Reading substitutions in a nanobody against a RelE/ParE toxin

The target is a bacterial type II toxin-antitoxin system toxin of the RelE/ParE family: MTPRYRVEFTRSARKEFERLPAKFRSKVIEALTLLSVNPYSELLQIKKLRGEEHLFRVRLRDHRVVYEIRDKTLVVTVIKIGHRREVYRR

The starting nanobody, with both chains numbered sequentially: QVQLVESGGGLVQAGDSLRLSCAASGLTLSKYSVGWFRQAPGREREFVASIVGLVIITYGTDSVKGRFAISRDNAKNTMYLQMNSLKPEDTAVYYCAAQRSPGLGDDYEYWGQGTQVTVSS

The two are predicted to dock like this:
Amino acid sequence: MTPRYRVEFTRSARKEFERLPAKFRSKVIEALTLLSVNPYSELLQIKKLRGEEHLFRVRLRDHRVVYEIRDKTLVVTVIKIGHRREVYRR
Amino acid sequence: QVQLVESGGGLVQAGDSLRLSCAASGLTLSKYSVGWFRQAPGREREFVASIVGLVIITYGTDSVKGRFAISRDNAKNTMYLQMNSLKPEDTAVYYCAAQRSPGLGDDYEYWGQGTQVTVSS
């Protein structure tokens, strides 16, 4: 498996990641590994966010990971990680 | 038994580049989550970048934006931090660290002794 995209975190998303239980941090890393190979991977429950051309979210059980895809520079930027109710709230 | 040894620090001018190395013995870096941290005098240690599996985790904005790149050479069991366009604010002791198995991110188990980077204006 060869990554095509570099994955970045915003400062706030990194803090959210650090607060996750260790087992769930592993699940997030597995998802991000797939996104680094193909950010449109059919192996993940991905949806494009309405009104936002470059924003997507992937569902991981009770949580969502919101990310941006920049195809010109091959970067996926993780913007938000949280429980599905909290991610959609503000 | 397990050792992480940083090298490549030194005194440089603003705008210069440095490449830090972290040579590992007693563990195989490709099987670990690995990263770089830094600590300036009077400040808390801060995260710079890490590699977990194939995922590179950095800050996407702020003081290190686009200037620092982490990499790993599995054949040499060595991790690197390429630092470009250095600023006086980058002055710190830089530490490499490792923790077991990709995807386990609680606390880093192993730390190097650190290498000083000093950037003069």

Every structure and binding effect here is a computer prediction rather than a measurement.

The binder's L104, in CDR3, has no steady contact with the target. Is L104→R predicted to make this a weaker binder?

Result: Not weaker, just about equivalent. The arginine only grazes the target's E18 and R25, probably too lightly to matter.

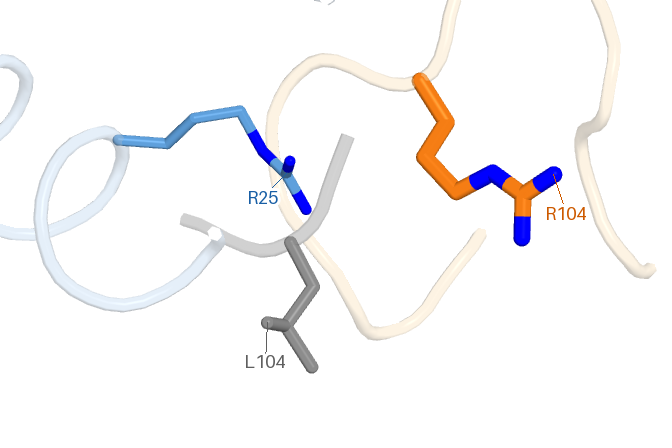
L104→R near target R25, with the old binder overlaid on the new pose: old side chain gray, new orange, target residues blue. Only one of the repeated predictions is pictured each time, with dashes for its possible hydrogen bonds; the text goes by what most predictions agree on, which may be fewer bonds.

In CDR2, Y59 rests against the target's R14. Does the Y59→M variant show enhanced predicted affinity over the starting design?

Result: Yes, enhanced, and it becomes the current lead. M59 touches R11 as well as R14, and binder I57 gains contact with target V7. Flexible methionine may fit better along the arginines' hydrocarbon stems.

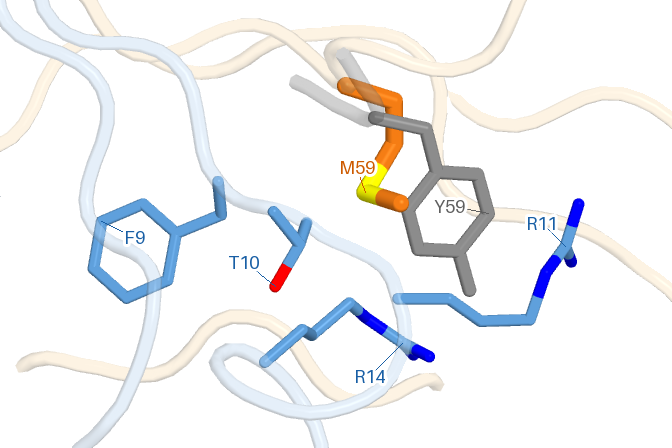
Y59→M with target F9, T10, R11 and R14.

S101, in CDR3, makes no lasting target contact. True or false: S101→R strengthens predicted binding.

Result: False; it is essentially unchanged. R101 finds no steady partner either. Binder L104 gains contact with target E18, while P102 loses a backbone hydrogen bond to R25.

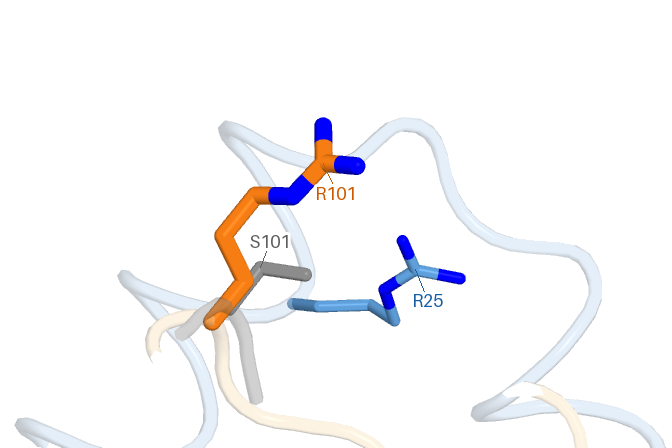
S101→R with target R25.

The backbone of G105, in CDR3, hydrogen-bonds to the target's E18. Suppose someone swaps in G105→R. Would that be a predicted upgrade?

Result: No, a downgrade. R105 leans on E18, but backbone hydrogen bonds disappear from binder P102 to target R25 and from L104 to R14 and E18. Positive charge may sit poorly near those arginines.

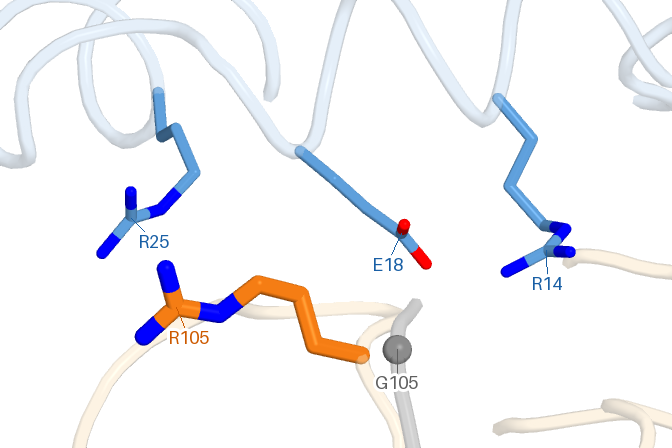
G105→R with target R14, E18 and R25.

V55, in CDR2, nestles against the target's V7 and T33. Is V55→F expected to weaken binding?

Result: Yes, it does in the model. No reliable pose emerges, so crowding by the larger ring is only a guess.

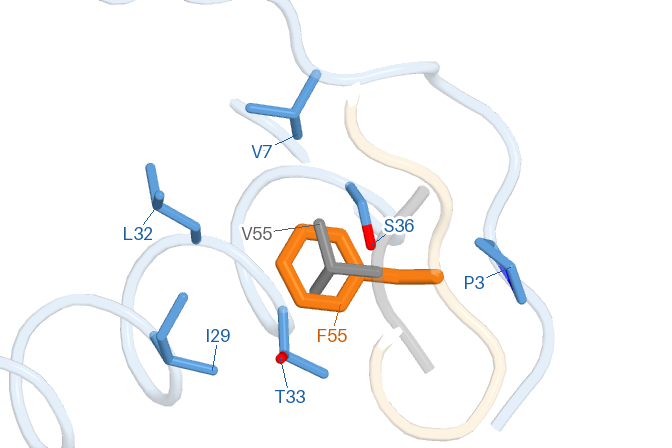
V55→F with target P3, V7, I29, L32, T33 and S36.

V55→N places a polar side chain at that same contact with V7 and T33. Is predicted affinity enhanced over the current lead?

Result: No, greatly diminished, and the pose is again uncertain. Asparagine is near valine's size, suggesting that this spot needs nonpolar character too.

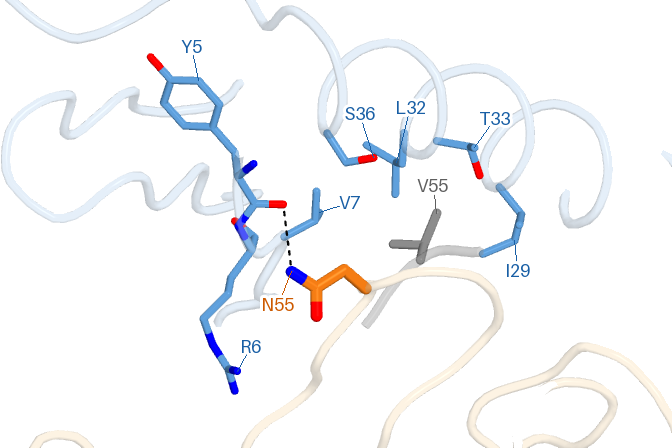
V55→N with target Y5, R6, V7, I29, L32, T33 and S36.

Beside the binder's V55, I56 forms a backbone hydrogen bond with target V7, which V55 also touches. True or false: V55→F/I56→M strengthens predicted binding.

Result: False; it gets far weaker, with no trustworthy pose. Methionine fails to rescue F55 and may add harm of its own.

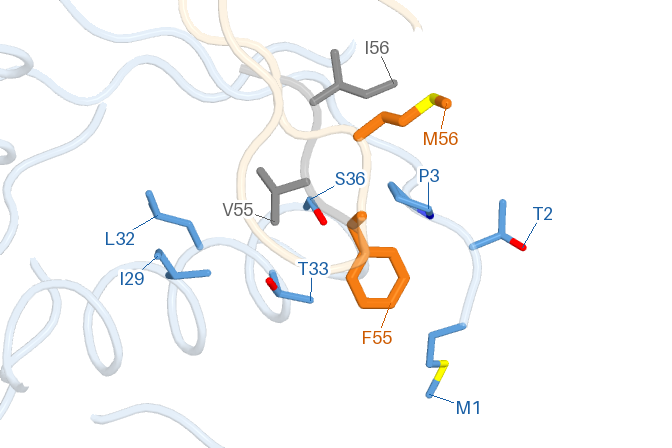
V55→F/I56→M with target M1, T2, P3, I29, L32, T33 and S36.

Back in CDR3, G105 offers the target's E18 only a backbone hydrogen bond. Would swapping in G105→F be an upgrade for modelled binding?

Result: Yes, an upgrade, and it is carried forward. The ring lies against target F9, R14, F17 and E18, apparently filling a patch of aromatic rings and side-chain stems. Binder I56, M59 and L104 gain contact with R6, F9 and I29, respectively. That seems to outweigh losing F47's contact with R14 and the backbone bonds from P102 to R25 and L104 to R14.

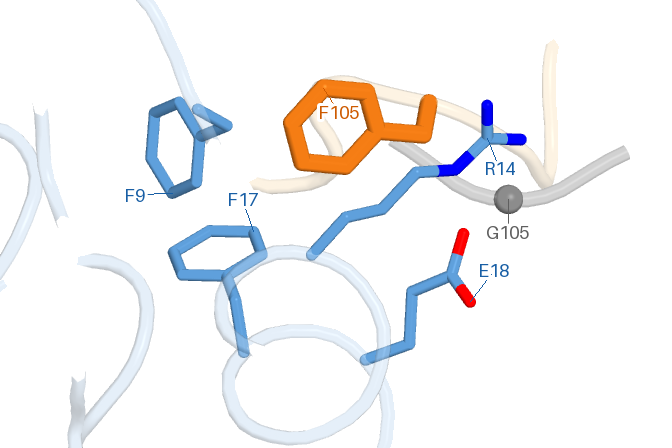
G105→F with target F9, R14, F17 and E18.

Binder L104 now touches the target's F9, F17 and I29, next to F105 on its patch. Does L104→M/F105→P make for a weaker predicted binder?

Result: Yes, a weaker one. M104 lies against E18 and R25 instead, and P105 keeps only E18. Leaving the hydrophobic surface probably hurts, though the blame cannot be divided between the substitutions.

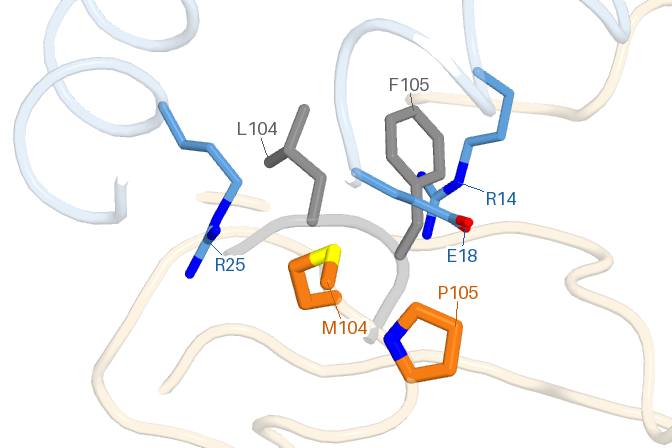
L104→M/F105→P with target R14, E18 and R25, the old binder overlaid on the new pose.

F105→W enlarges the ring that meets target F9, R14, F17 and E18. Does this variant show enhanced computed affinity?

Result: No, sharply diminished. W105 retains only F17, and binder I56 and I57 lose side-chain contact with R6 and V7. Tryptophan may be too bulky to seat properly.

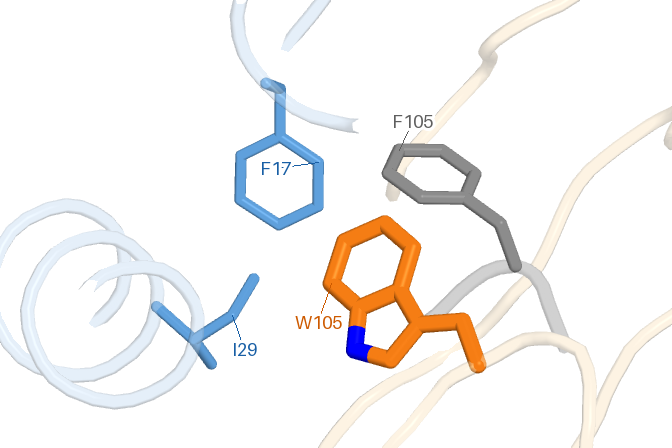
F105→W with target F17 and I29, the old binder overlaid on the new pose.

F105→L offers that same target patch a smaller, nonaromatic side chain. True or false: it strengthens predicted binding.

Result: False; binding gets weaker. L105 reaches only F17, and the contacts that I56, M59 and L104 gained alongside phenylalanine vanish. Hydrophobicity alone appears insufficient.

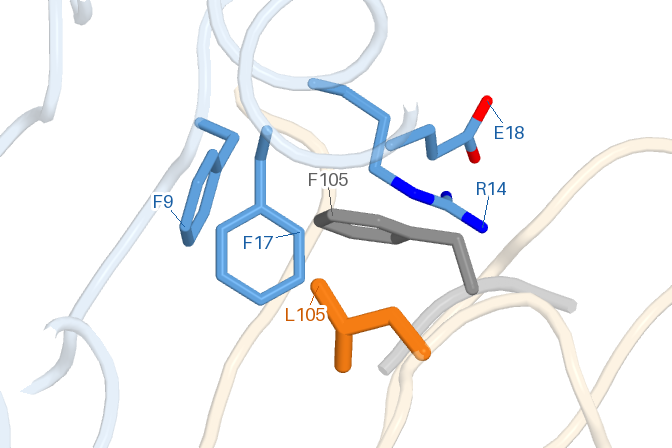
F105→L with target F9, R14, F17 and E18.

L54, in CDR2, touches the target's P3, while G103, in CDR3, has no steady partner. Suppose someone introduces L54→T/G103→F. Is that a predicted upgrade?

Result: Yes, and the pair joins the current lead. T54 keeps P3, and F103 settles against R25, as aromatic rings often do with arginine. Binder T58 gains a hydrogen bond to target R6, while D106 contacts E18 and forms a salt bridge with R25. Neither substitution is tested alone, so the credit stays shared.

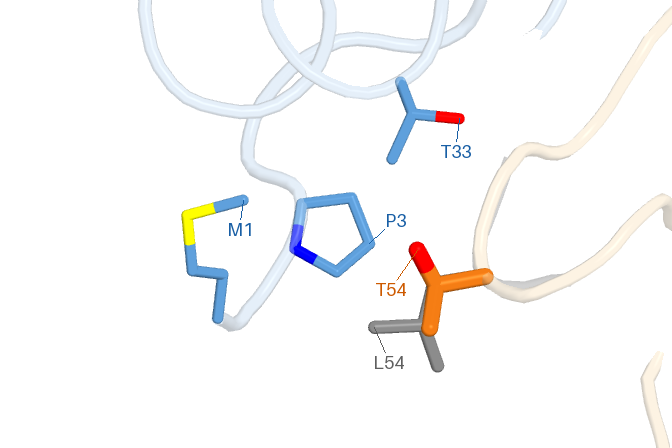
L54→T with target M1, P3 and T33.

F105 still covers the target's F9, R14, F17 and E18. Might F105→V make this a weaker binder in the model?

Result: Yes, far weaker, with no dependable pose. Valine is probably too short to span the patch.

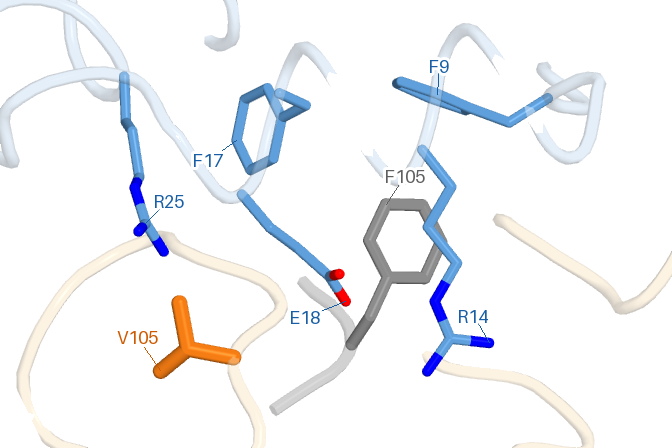
F105→V laid onto the earlier design's pose, with target F9, R14, F17, E18 and R25.

Binder I56 rests on target R6 and pairs its backbone with V7. Does the I56→F variant have enhanced predicted affinity?

Result: No, greatly diminished. The backbone bond survives, but the ring touches P3 instead of R6. Binder V55 loses S36, T58 loses its bond to R6, and M59 loses F9. Isoleucine's branched shape may better support this stretch along the target's strand.

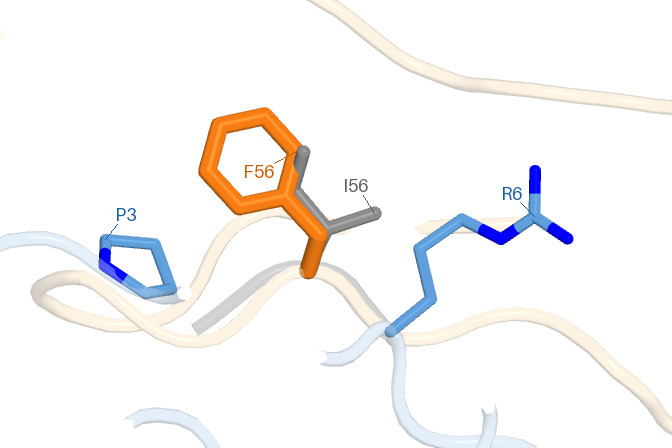
I56→F with target P3 and R6.

The binder's T54 sits against target P3. True or false: T54→N strengthens computed binding.

Result: False; it is about the same, so threonine stays. N54 also touches P3, suggesting that this position tolerates different small polar residues.

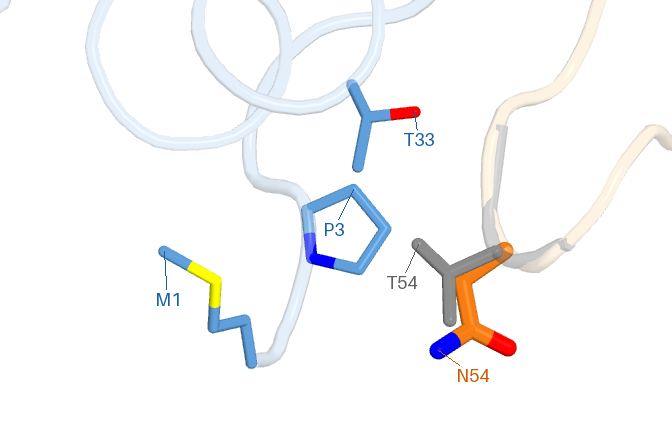
T54→N with target M1, P3 and T33.

Binder L104 lies against the target's F9, F17 and I29. Would swapping in its isomer, L104→I, be a predicted upgrade?

Result: Yes, an upgrade, and it becomes the current lead. I104 has the same partners, while I57 loses contact with V7 and D106 stops pressing on E18. The contacts do not clearly explain the gain; isoleucine may simply fit more snugly.

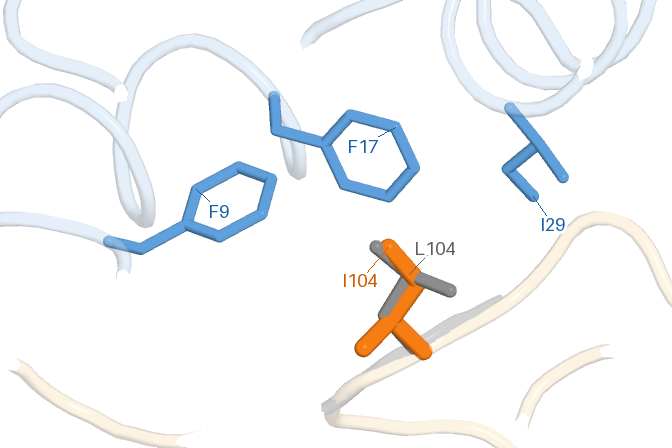
L104→I with target F9, F17 and I29.

D106, in CDR3, forms a salt bridge with target R25 but lies near the like-charged E18. Is D106→P expected to weaken binding?

Result: Yes, predicted binding is much weaker, and the pose is unreliable. Proline removes the charge and restricts the backbone, and either could outweigh any relief from repulsion.

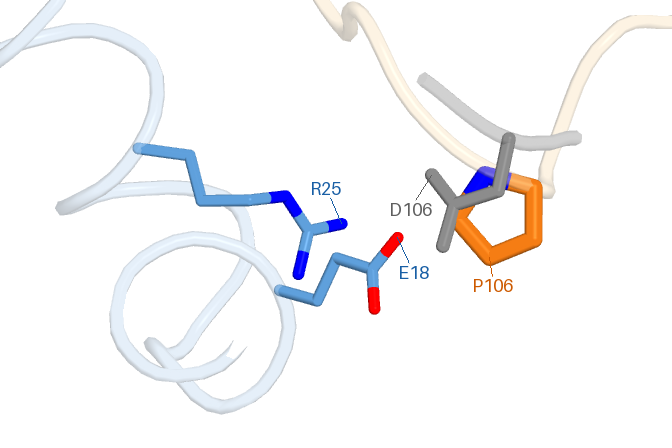
D106→P with target E18 and R25.

T58, in CDR2, makes backbone hydrogen bonds with the target's V7 and F9. Does T58→N enhance modelled affinity over the current lead?

Result: No, it is greatly diminished, and no convincing pose appears. Threonine favors an extended strand more than asparagine does, so the substitution may undermine the backbone pairing.

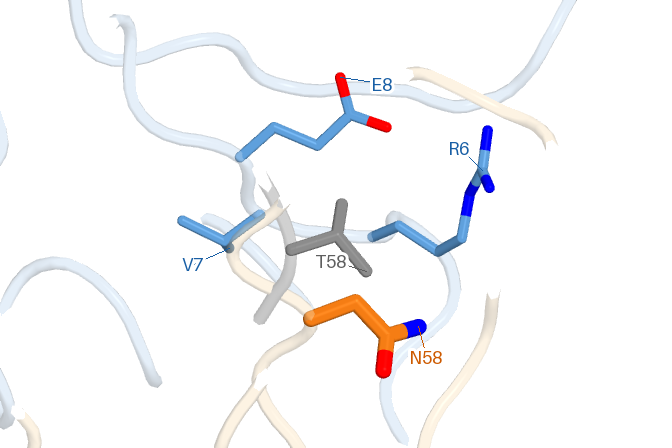
T58→N with target R6, V7 and E8.

The best design carries L54→T/Y59→M/G103→F/L104→I/G105→F and is predicted to bind far better than the start, with a confidently modelled interface: QVQLVESGGGLVQAGDSLRLSCAASGLTLSKYSVGWFRQAPGREREFVASIVGTVIITMGTDSVKGRFAISRDNAKNTMYLQMNSLKPEDTAVYYCAAQRSPFIFDDYEYWGQGTQVTVSS

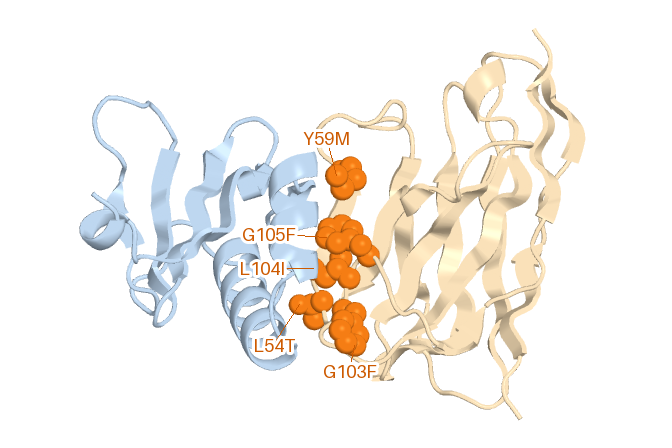
The final complex, with the target pale blue, the binder pale orange and side chains that differ from the start as orange spheres.

The predictions favor a binder that pairs its backbone with the target's strand at V7 and F9, here through I56, T58 and G60. Along that stretch they prefer the branched, strand-friendly V55, I56 and T58, with valine's small nonpolar side chain facing target V7 and T33. Flexible M59 suits F9, R11 and R14, while position 54 accepts threonine or asparagine.

In CDR3, they favor phenylalanine at 105 against target F9, R14, F17 and E18, and isoleucine at 104 against F9, F17 and I29. Target R25 is met by the acidic D106 and by F103, whose individual benefit is unproven.

The predictions argue against phenylalanine at binder positions 55 or 56, asparagine at 55 or 58, proline at 106, and larger, smaller or positively charged alternatives to F105. Arginine at 101 or 104 brings no predicted gain.